User: A cysteine, the only one in this Acinetobacter DUF6953 family protein, sits in a helix at the binding site. What do swaps in a nanobody against it teach?
Target: MIQALIARLTSHLAYYKLLNHEELIGILCIEYESAYVTINDQGNQVIDKKLLKAFKKITETTVVWDRAQRAWRLREEHDLVGSRMQ
Starting nanobody: QVQLQESGGGLVQAGGSLRLSCAASGSISSFNLLTWYRQAPGKQREWVATMLSETRMKYASSVEGRFTLSRDNAKNTVYLQMNSLKPEDTAVYYCNLFYFFEKYWGQGTQVTVSS

Backbone model:
């Protein structure tokens, strides 16, 4: 399940170039019966840390977090080496 | 595109029960992440319950054990069964649906629990 889901997220990134939290929740909600999604006591949607950890491990060299866009994107040639945060 | 309509609110004595309905119109395939919130006068909106999936429901601690989510797919409706009502449950209740990257809100239904 989790590895197939990460392949799906990677395909989203390859096609749409960005993956933000709302998009990730939408994919999980519609396609995966809200697997790895819960809600906290304030009513905010939260993604399970196990999914995020696995995603980060599998995409360690290929995907970065873009702070300005608040989204995951594919690593680019000009990105800082060794950093997930750009 | 999606419209939500709450109903079933009203006046009830403490210890009583009500069933709220959130009926959806439009083309929807899922009620995943359908959420009930409530707001009392002068207070911030507070989370009540969420239908995470067909089989996974989550409730705020203040209502757990007293409120139950269910659904009727034929009627495109999610229900909130509210038992053992307390005056503190008095509020306008809103349903919210996150669907295809958009959030949809209903207009709300008033629940008043008298002592």
């Amino acid at each position: 399940m989790i590895q197939a889901l990460i392949a799906r997220l990677t395909s989203h990134l390859a096609y749409y170039k960005l993956l933000n939290h709302e998009e990730l929740i939408g994919i999980l909600c519609i396609e995966y019966e809200s697997a790895y999604v819960t809600i906290n006591d304030q009513g905010n949607q939260v993604i399970d840390k196990k999914l995020l950890k696995a995603f980060k491990k599998i995409t360690e060299t290929t995907v970065v977090w873009d702070r300005a866009q608040r989204a995951w994107r594919l690593r680019e040639e000009h990105d800082l080496v060794g950093s997930r945060m750009q | 595109q999606v419209q939500l309509q709450e109903s079933g609110g009203g006046l009830v004595q403490a210890g009583g029960s009500l069933r709220l309905s959130c009926a959806a119109s439009g083309s929807i395939s899922s009620f995943n992440l359908l959420t009930w919130y409530r707001q009392a006068p002068g207070k911030q909106r507070e989370w009540v319950a969420t239908m995470l999936s067909e089989t996974r429901m989550k409730y705020a601690s203040s209502v757990e054990g007293r409120f139950t989510l269910s659904r009727d797919n034929a009627k495109n409706t999610v229900y909130l069964q509210m038992n053992s009502l307390k005056p503190e449950d008095t509020a306008v209740y809103y349903c919210n649906l996150f669907y295809f990257f958009e959030k949809y809100w209903g207009q709300g239904t008033q629940v008043t629990v008298s002592s």

Model: All structures and binding changes here are computed, not measured. Numbering runs sequentially along each chain, not by an antibody scheme, and every swap is in the nanobody.

User: S53 in CDR2 grazes target E33. Could S53→D cost the binder some grip?

Model: Yes, the predicted grip loosens sharply, and no reliable pose emerges. Aspartate may repel the nearby glutamate.

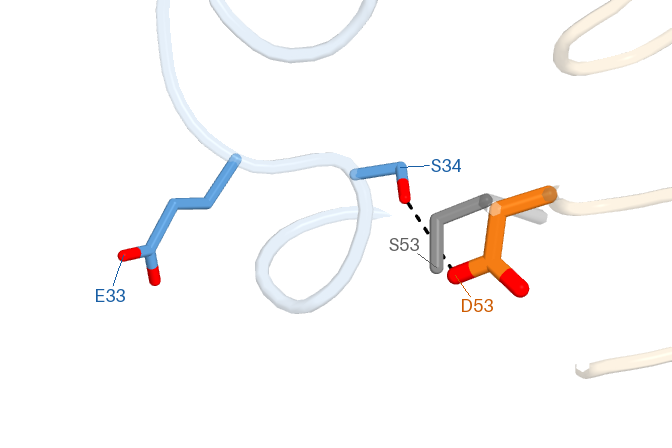
S53→D beside target E33 and S34, with the old side chain gray, the new orange and target residues blue. Only one of the repeated predictions is pictured each time, with dashes for its possible hydrogen bonds; the text follows the consensus of the predictions, so the two can differ.

User: N32 in CDR1 hydrogen-bonds to target E33 and C29's backbone. L52 in CDR2 touches target T38 and bonds through its backbone to S34. Which binds tighter, N32→S + L52→F or the starting design?

Model: Neither; the predictions look equivalent. S32 has no lasting contact, while F52 keeps the backbone bond and covers target V37, T38 and I39. Loss and gain may cancel.

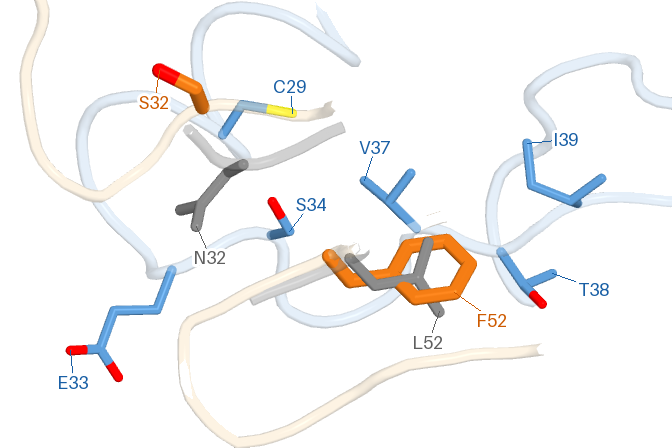
N32→S + L52→F with target C29, E33, S34 and V37 to I39.

User: L33 in CDR1 rests against target C29, V37 and Q45, and F100 in CDR3 against target I30. Is L33→I + F100→R worse?

Model: No, it is predicted to be comparable. I33 keeps target C29 and Q45, R100 only brushes I30, and other nanobody residues pick up packing, perhaps compensating.

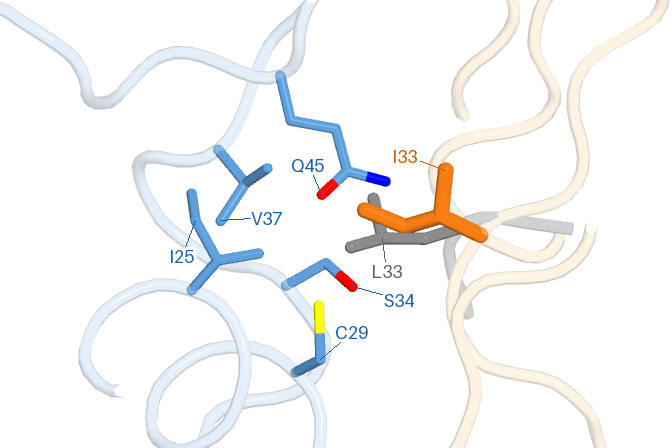
L33→I with target I25, C29, S34, V37 and Q45.

User: Categorise L52→I, at the leucine touching target S34 and T38: enhancing, reducing or neutral?

Model: Affinity-enhancing, by prediction, so it becomes the current lead. I52 keeps the backbone bond and trades target T38 for I39, plausibly a better hydrophobic partner.

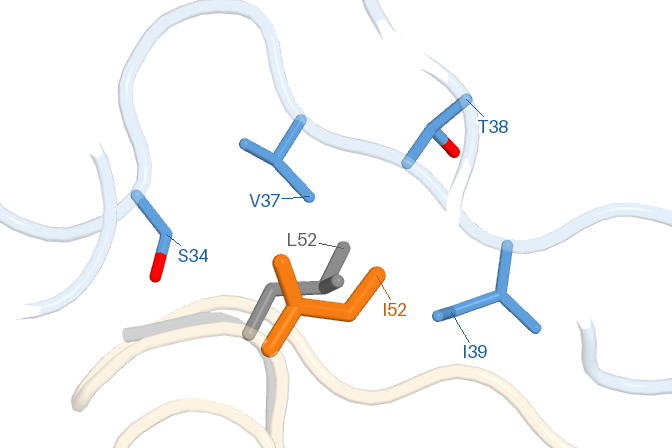
L52→I with target S34, V37, T38 and I39.

User: K58 in CDR2 lies against target I39 and hydrogen-bonds to its backbone. With K58→I alone, would binding stay the same?

Model: No, predicted binding falls steeply, without a dependable pose. Isoleucine's side chain cannot donate that bond, which probably matters.

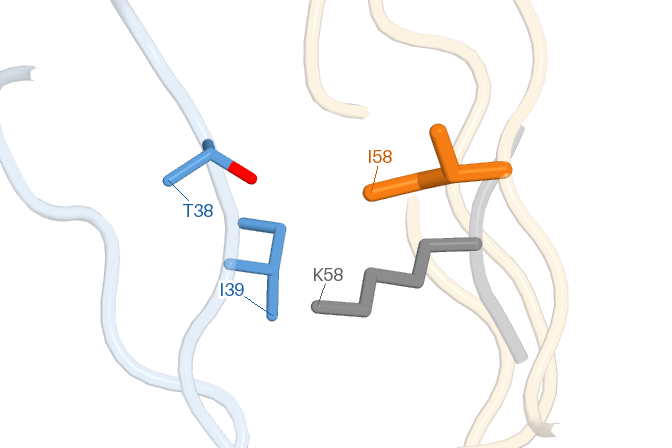
K58→I with target T38 and I39.

User: S29 in CDR1 makes no consistent target contact. Could S29→G weaken the grip?

Model: No, the modelled grip stays about as before. Glycine makes no contact either, so little seems at stake.

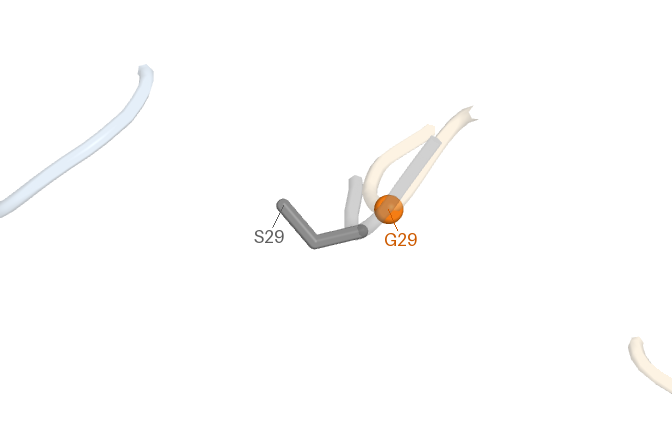
S29→G, with no target residue near enough to draw.

User: S53 now skims target E33 and S34. Which binds tighter, S53→A or the current lead?

Model: The current lead, by a wide predicted margin. Alanine skims the same pair, but hydrogen bonds from nanobody N32, I52 and K58 disappear. Serine's hydroxyl may help shape the loop.

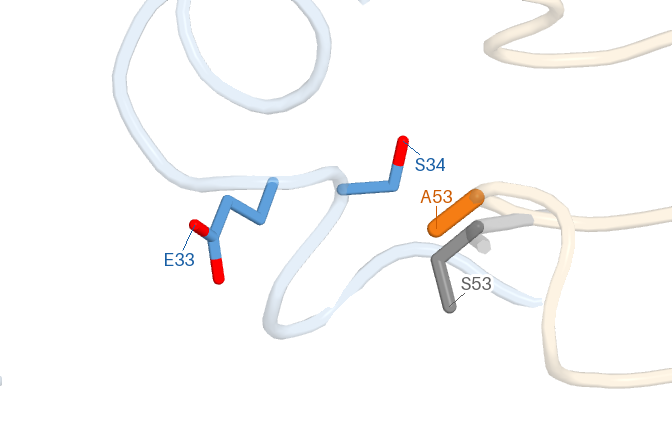
S53→A with target E33 and S34.

User: R56 in CDR2 hydrogen-bonds to the backbone of target S34 and V37. Is R56→L worse?

Model: Yes, far worse in the prediction, with no convincing pose. Leucine lacks arginine's reach and donors, likely leaving that backbone unpartnered.

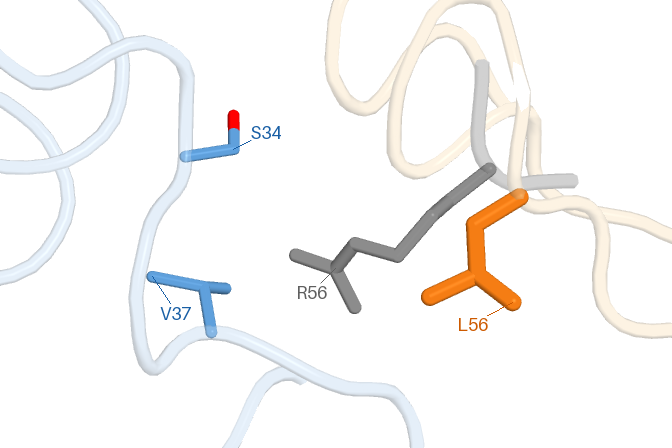
R56→L with target S34 and V37.

User: L33 now touches target C29 and Q45. How would you categorise L33→Y?

Model: Strongly affinity-reducing, as computed, and no pose is trustworthy. Tyrosine is probably too bulky for a spot that accepts leucine or isoleucine.

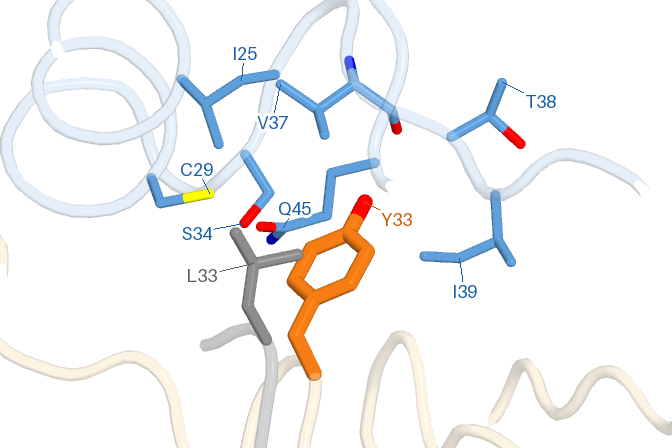
L33→Y with target I25, C29, S34, V37 to I39 and Q45.

User: If S53→R, at the edge of target E33 and S34, were the only difference, would binding hold?

Model: No, it is expected to drop heavily, and the pose is unresolved. Acidic, small and basic replacements all fare badly, suggesting a need for serine itself, beyond any charge effect.

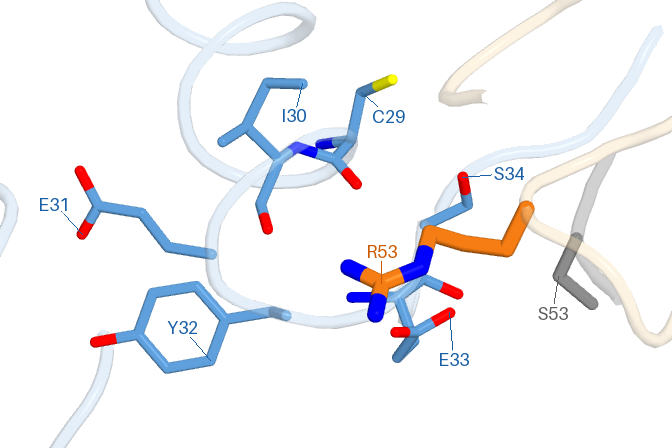
S53→R laid onto the earlier design's pose, with target C29 through S34.

User: Could N32→E, at the asparagine bonded to target C29 and E33, cost some grip?

Model: Yes, the predicted grip loosens. E32 leans on target C29 and I30 without either hydrogen bond. Since serine was tolerated in a paired swap, negative charge near target E33 is the likelier problem.

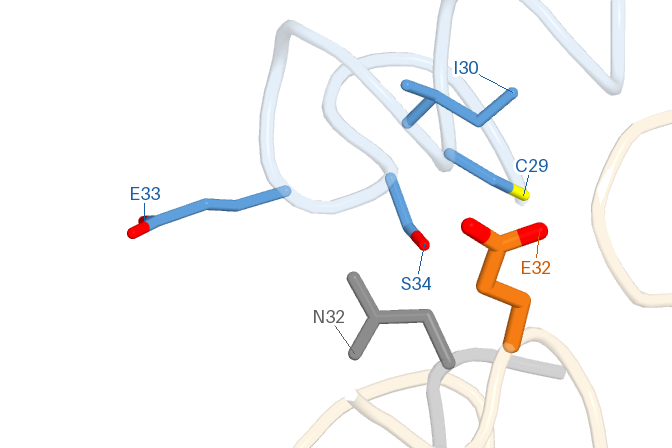
N32→E with target C29, I30, E33 and S34.

User: Y99 in CDR3 touches target I30. Which binds tighter, Y99→F or the current lead?

Model: Neither, in the predictions. F99 has no stable contact, so that touch appears dispensable.

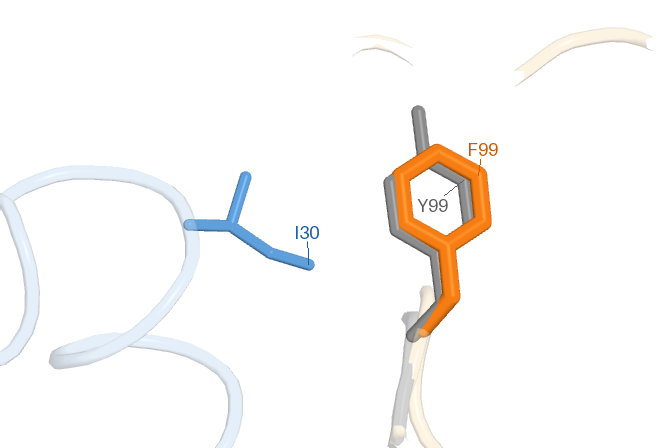
Y99→F with target I30.

User: Is Y99→Q, replacing that same ring beside target I30, worse?

Model: No, modelled binding is comparable. Glutamine hardly reaches target I30, suggesting this position needs no aromatic ring.

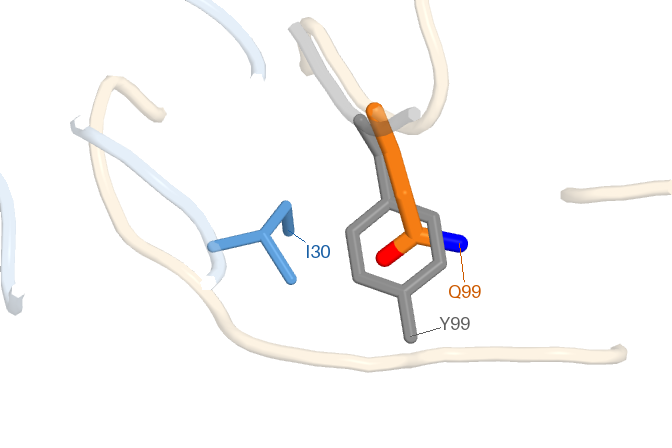
Y99→Q with target I30.

User: I52 meets target I39 and bonds through its backbone to S34. Which category fits I52→H?

Model: Affinity-reducing, with a large predicted loss and no credible pose. Phenylalanine was tolerated in a paired swap, so histidine's polarity seems more responsible than its size.

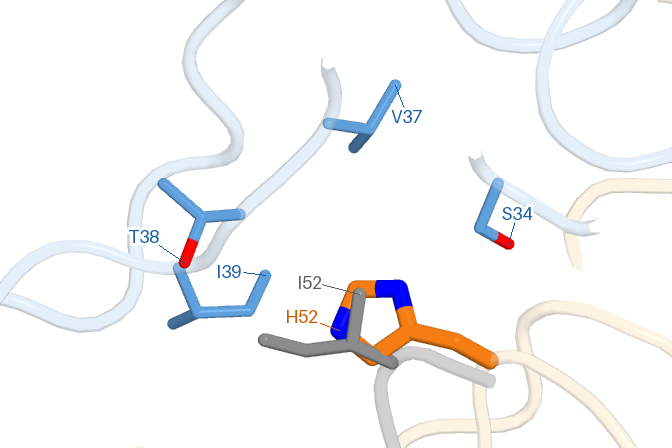
I52→H with target S34, V37, T38 and I39.

User: Neither S29 nor F31 in CDR1 holds a target contact. With S29→G + F31→R, would binding remain the same?

Model: No, predicted binding increases, and both swaps enter the current lead. R31 lies along target I30 and hydrogen-bonds to its backbone, although nanobody N32 loses its bonds. G29 remains out of contact and was neutral alone, so arginine probably supplies the gain.

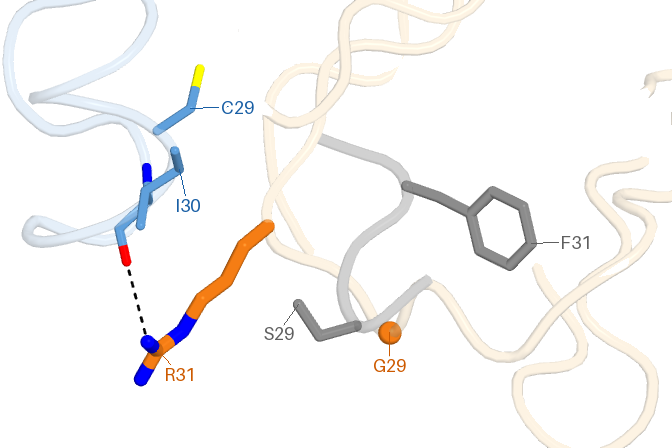
S29→G + F31→R with target C29 and I30, the old binder laid onto the new pose.

User: In CDR3, F98 covers target I25 and G26, and F101 covers target E23, G26, I27 and I30. Could F98→M + F101→L cost grip?

Model: Yes, a great deal by prediction, leaving no clear pose. Flat rings may suit the helix surface that target G26 leaves open, but the two swaps' effects cannot be separated.

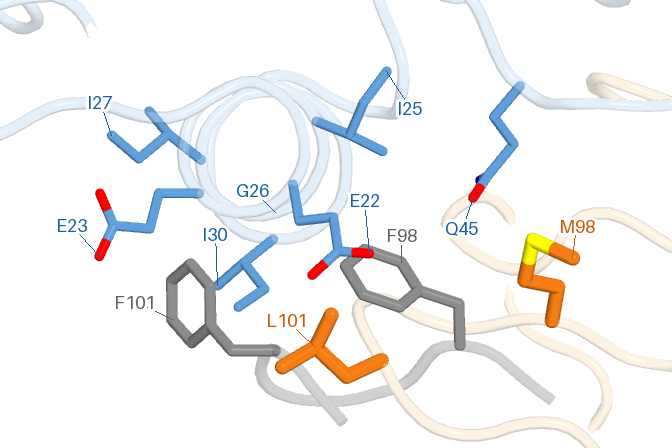
F98→M + F101→L with target E22, E23, I25 to I27, I30 and Q45.

User: R31 touches target I30 and bonds to its backbone. Which binds tighter, R31→M or the current lead?

Model: The current lead is predicted to. Methionine, like the original phenylalanine, finds no lasting contact, suggesting that arginine's polar tip matters.

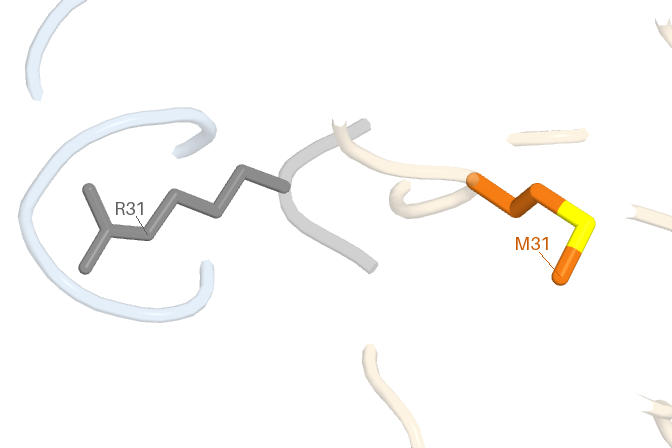
R31→M, the old binder laid onto the new pose, with no target residue near enough to draw.

User: T50 in CDR2 sits against target I39. Is T50→I worse?

Model: No, it is predicted to be better and becomes the current lead. I50 still meets target I39, while nanobody T35 and Y37 gain hydrogen bonds to target Q45 and G43's backbone. A wholly nonpolar side chain probably seats better there.

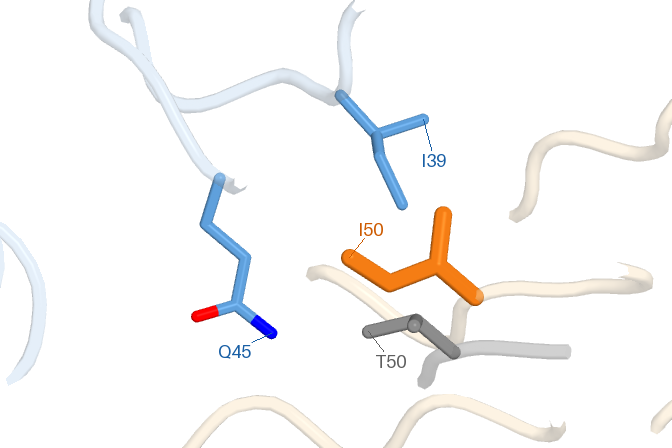
T50→I with target I39 and Q45.

User: Which design comes out best overall?

Model: The one carrying S29→G + F31→R + T50→I + L52→I. Its predicted binding is far better than the start's, with moderate confidence in the interface.
Final nanobody: QVQLQESGGGLVQAGGSLRLSCAASGSIGSRNLLTWYRQAPGKQREWVAIMISETRMKYASSVEGRFTLSRDNAKNTVYLQMNSLKPEDTAVYYCNLFYFFEKYWGQGTQVTVSS

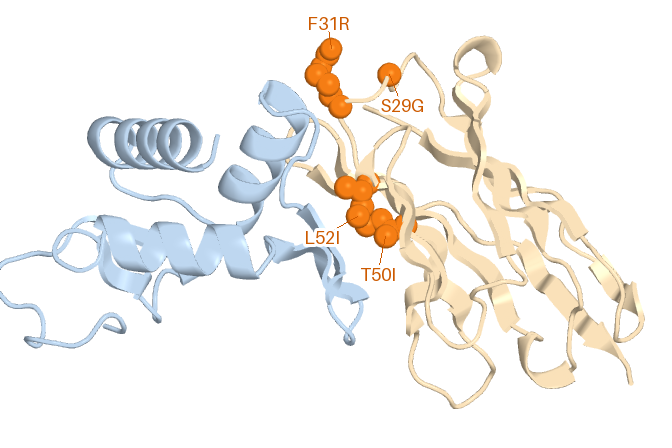
The final complex, target pale blue and nanobody pale orange, with changed side chains as orange spheres.

User: What does this target want from a binder?

Model: The predictions favor hydrophobic cover combined with hydrogen bonds to exposed target backbone. Nanobody I50 and I52 suit target I39 and V37, supported by framework W47 and Y37, while an aliphatic residue at nanobody 33 fits beside target C29. Nanobody F98 and F101 cover the helix around target G26 and are best not replaced together.

They also favor donors at nanobody R56, K58 and R31. In the final model, R56 bonds to the backbone of target S34 and V37, K58 now bonds to target T38, and R31 retains only its packing against target I30. Nanobody S53 is worth keeping despite its slight contact, whereas positions 29 and 99 look tolerant.

The predictions disfavor acids near target E33, tyrosine at nanobody 33, histidine at 52, and nonpolar replacements for those three donors.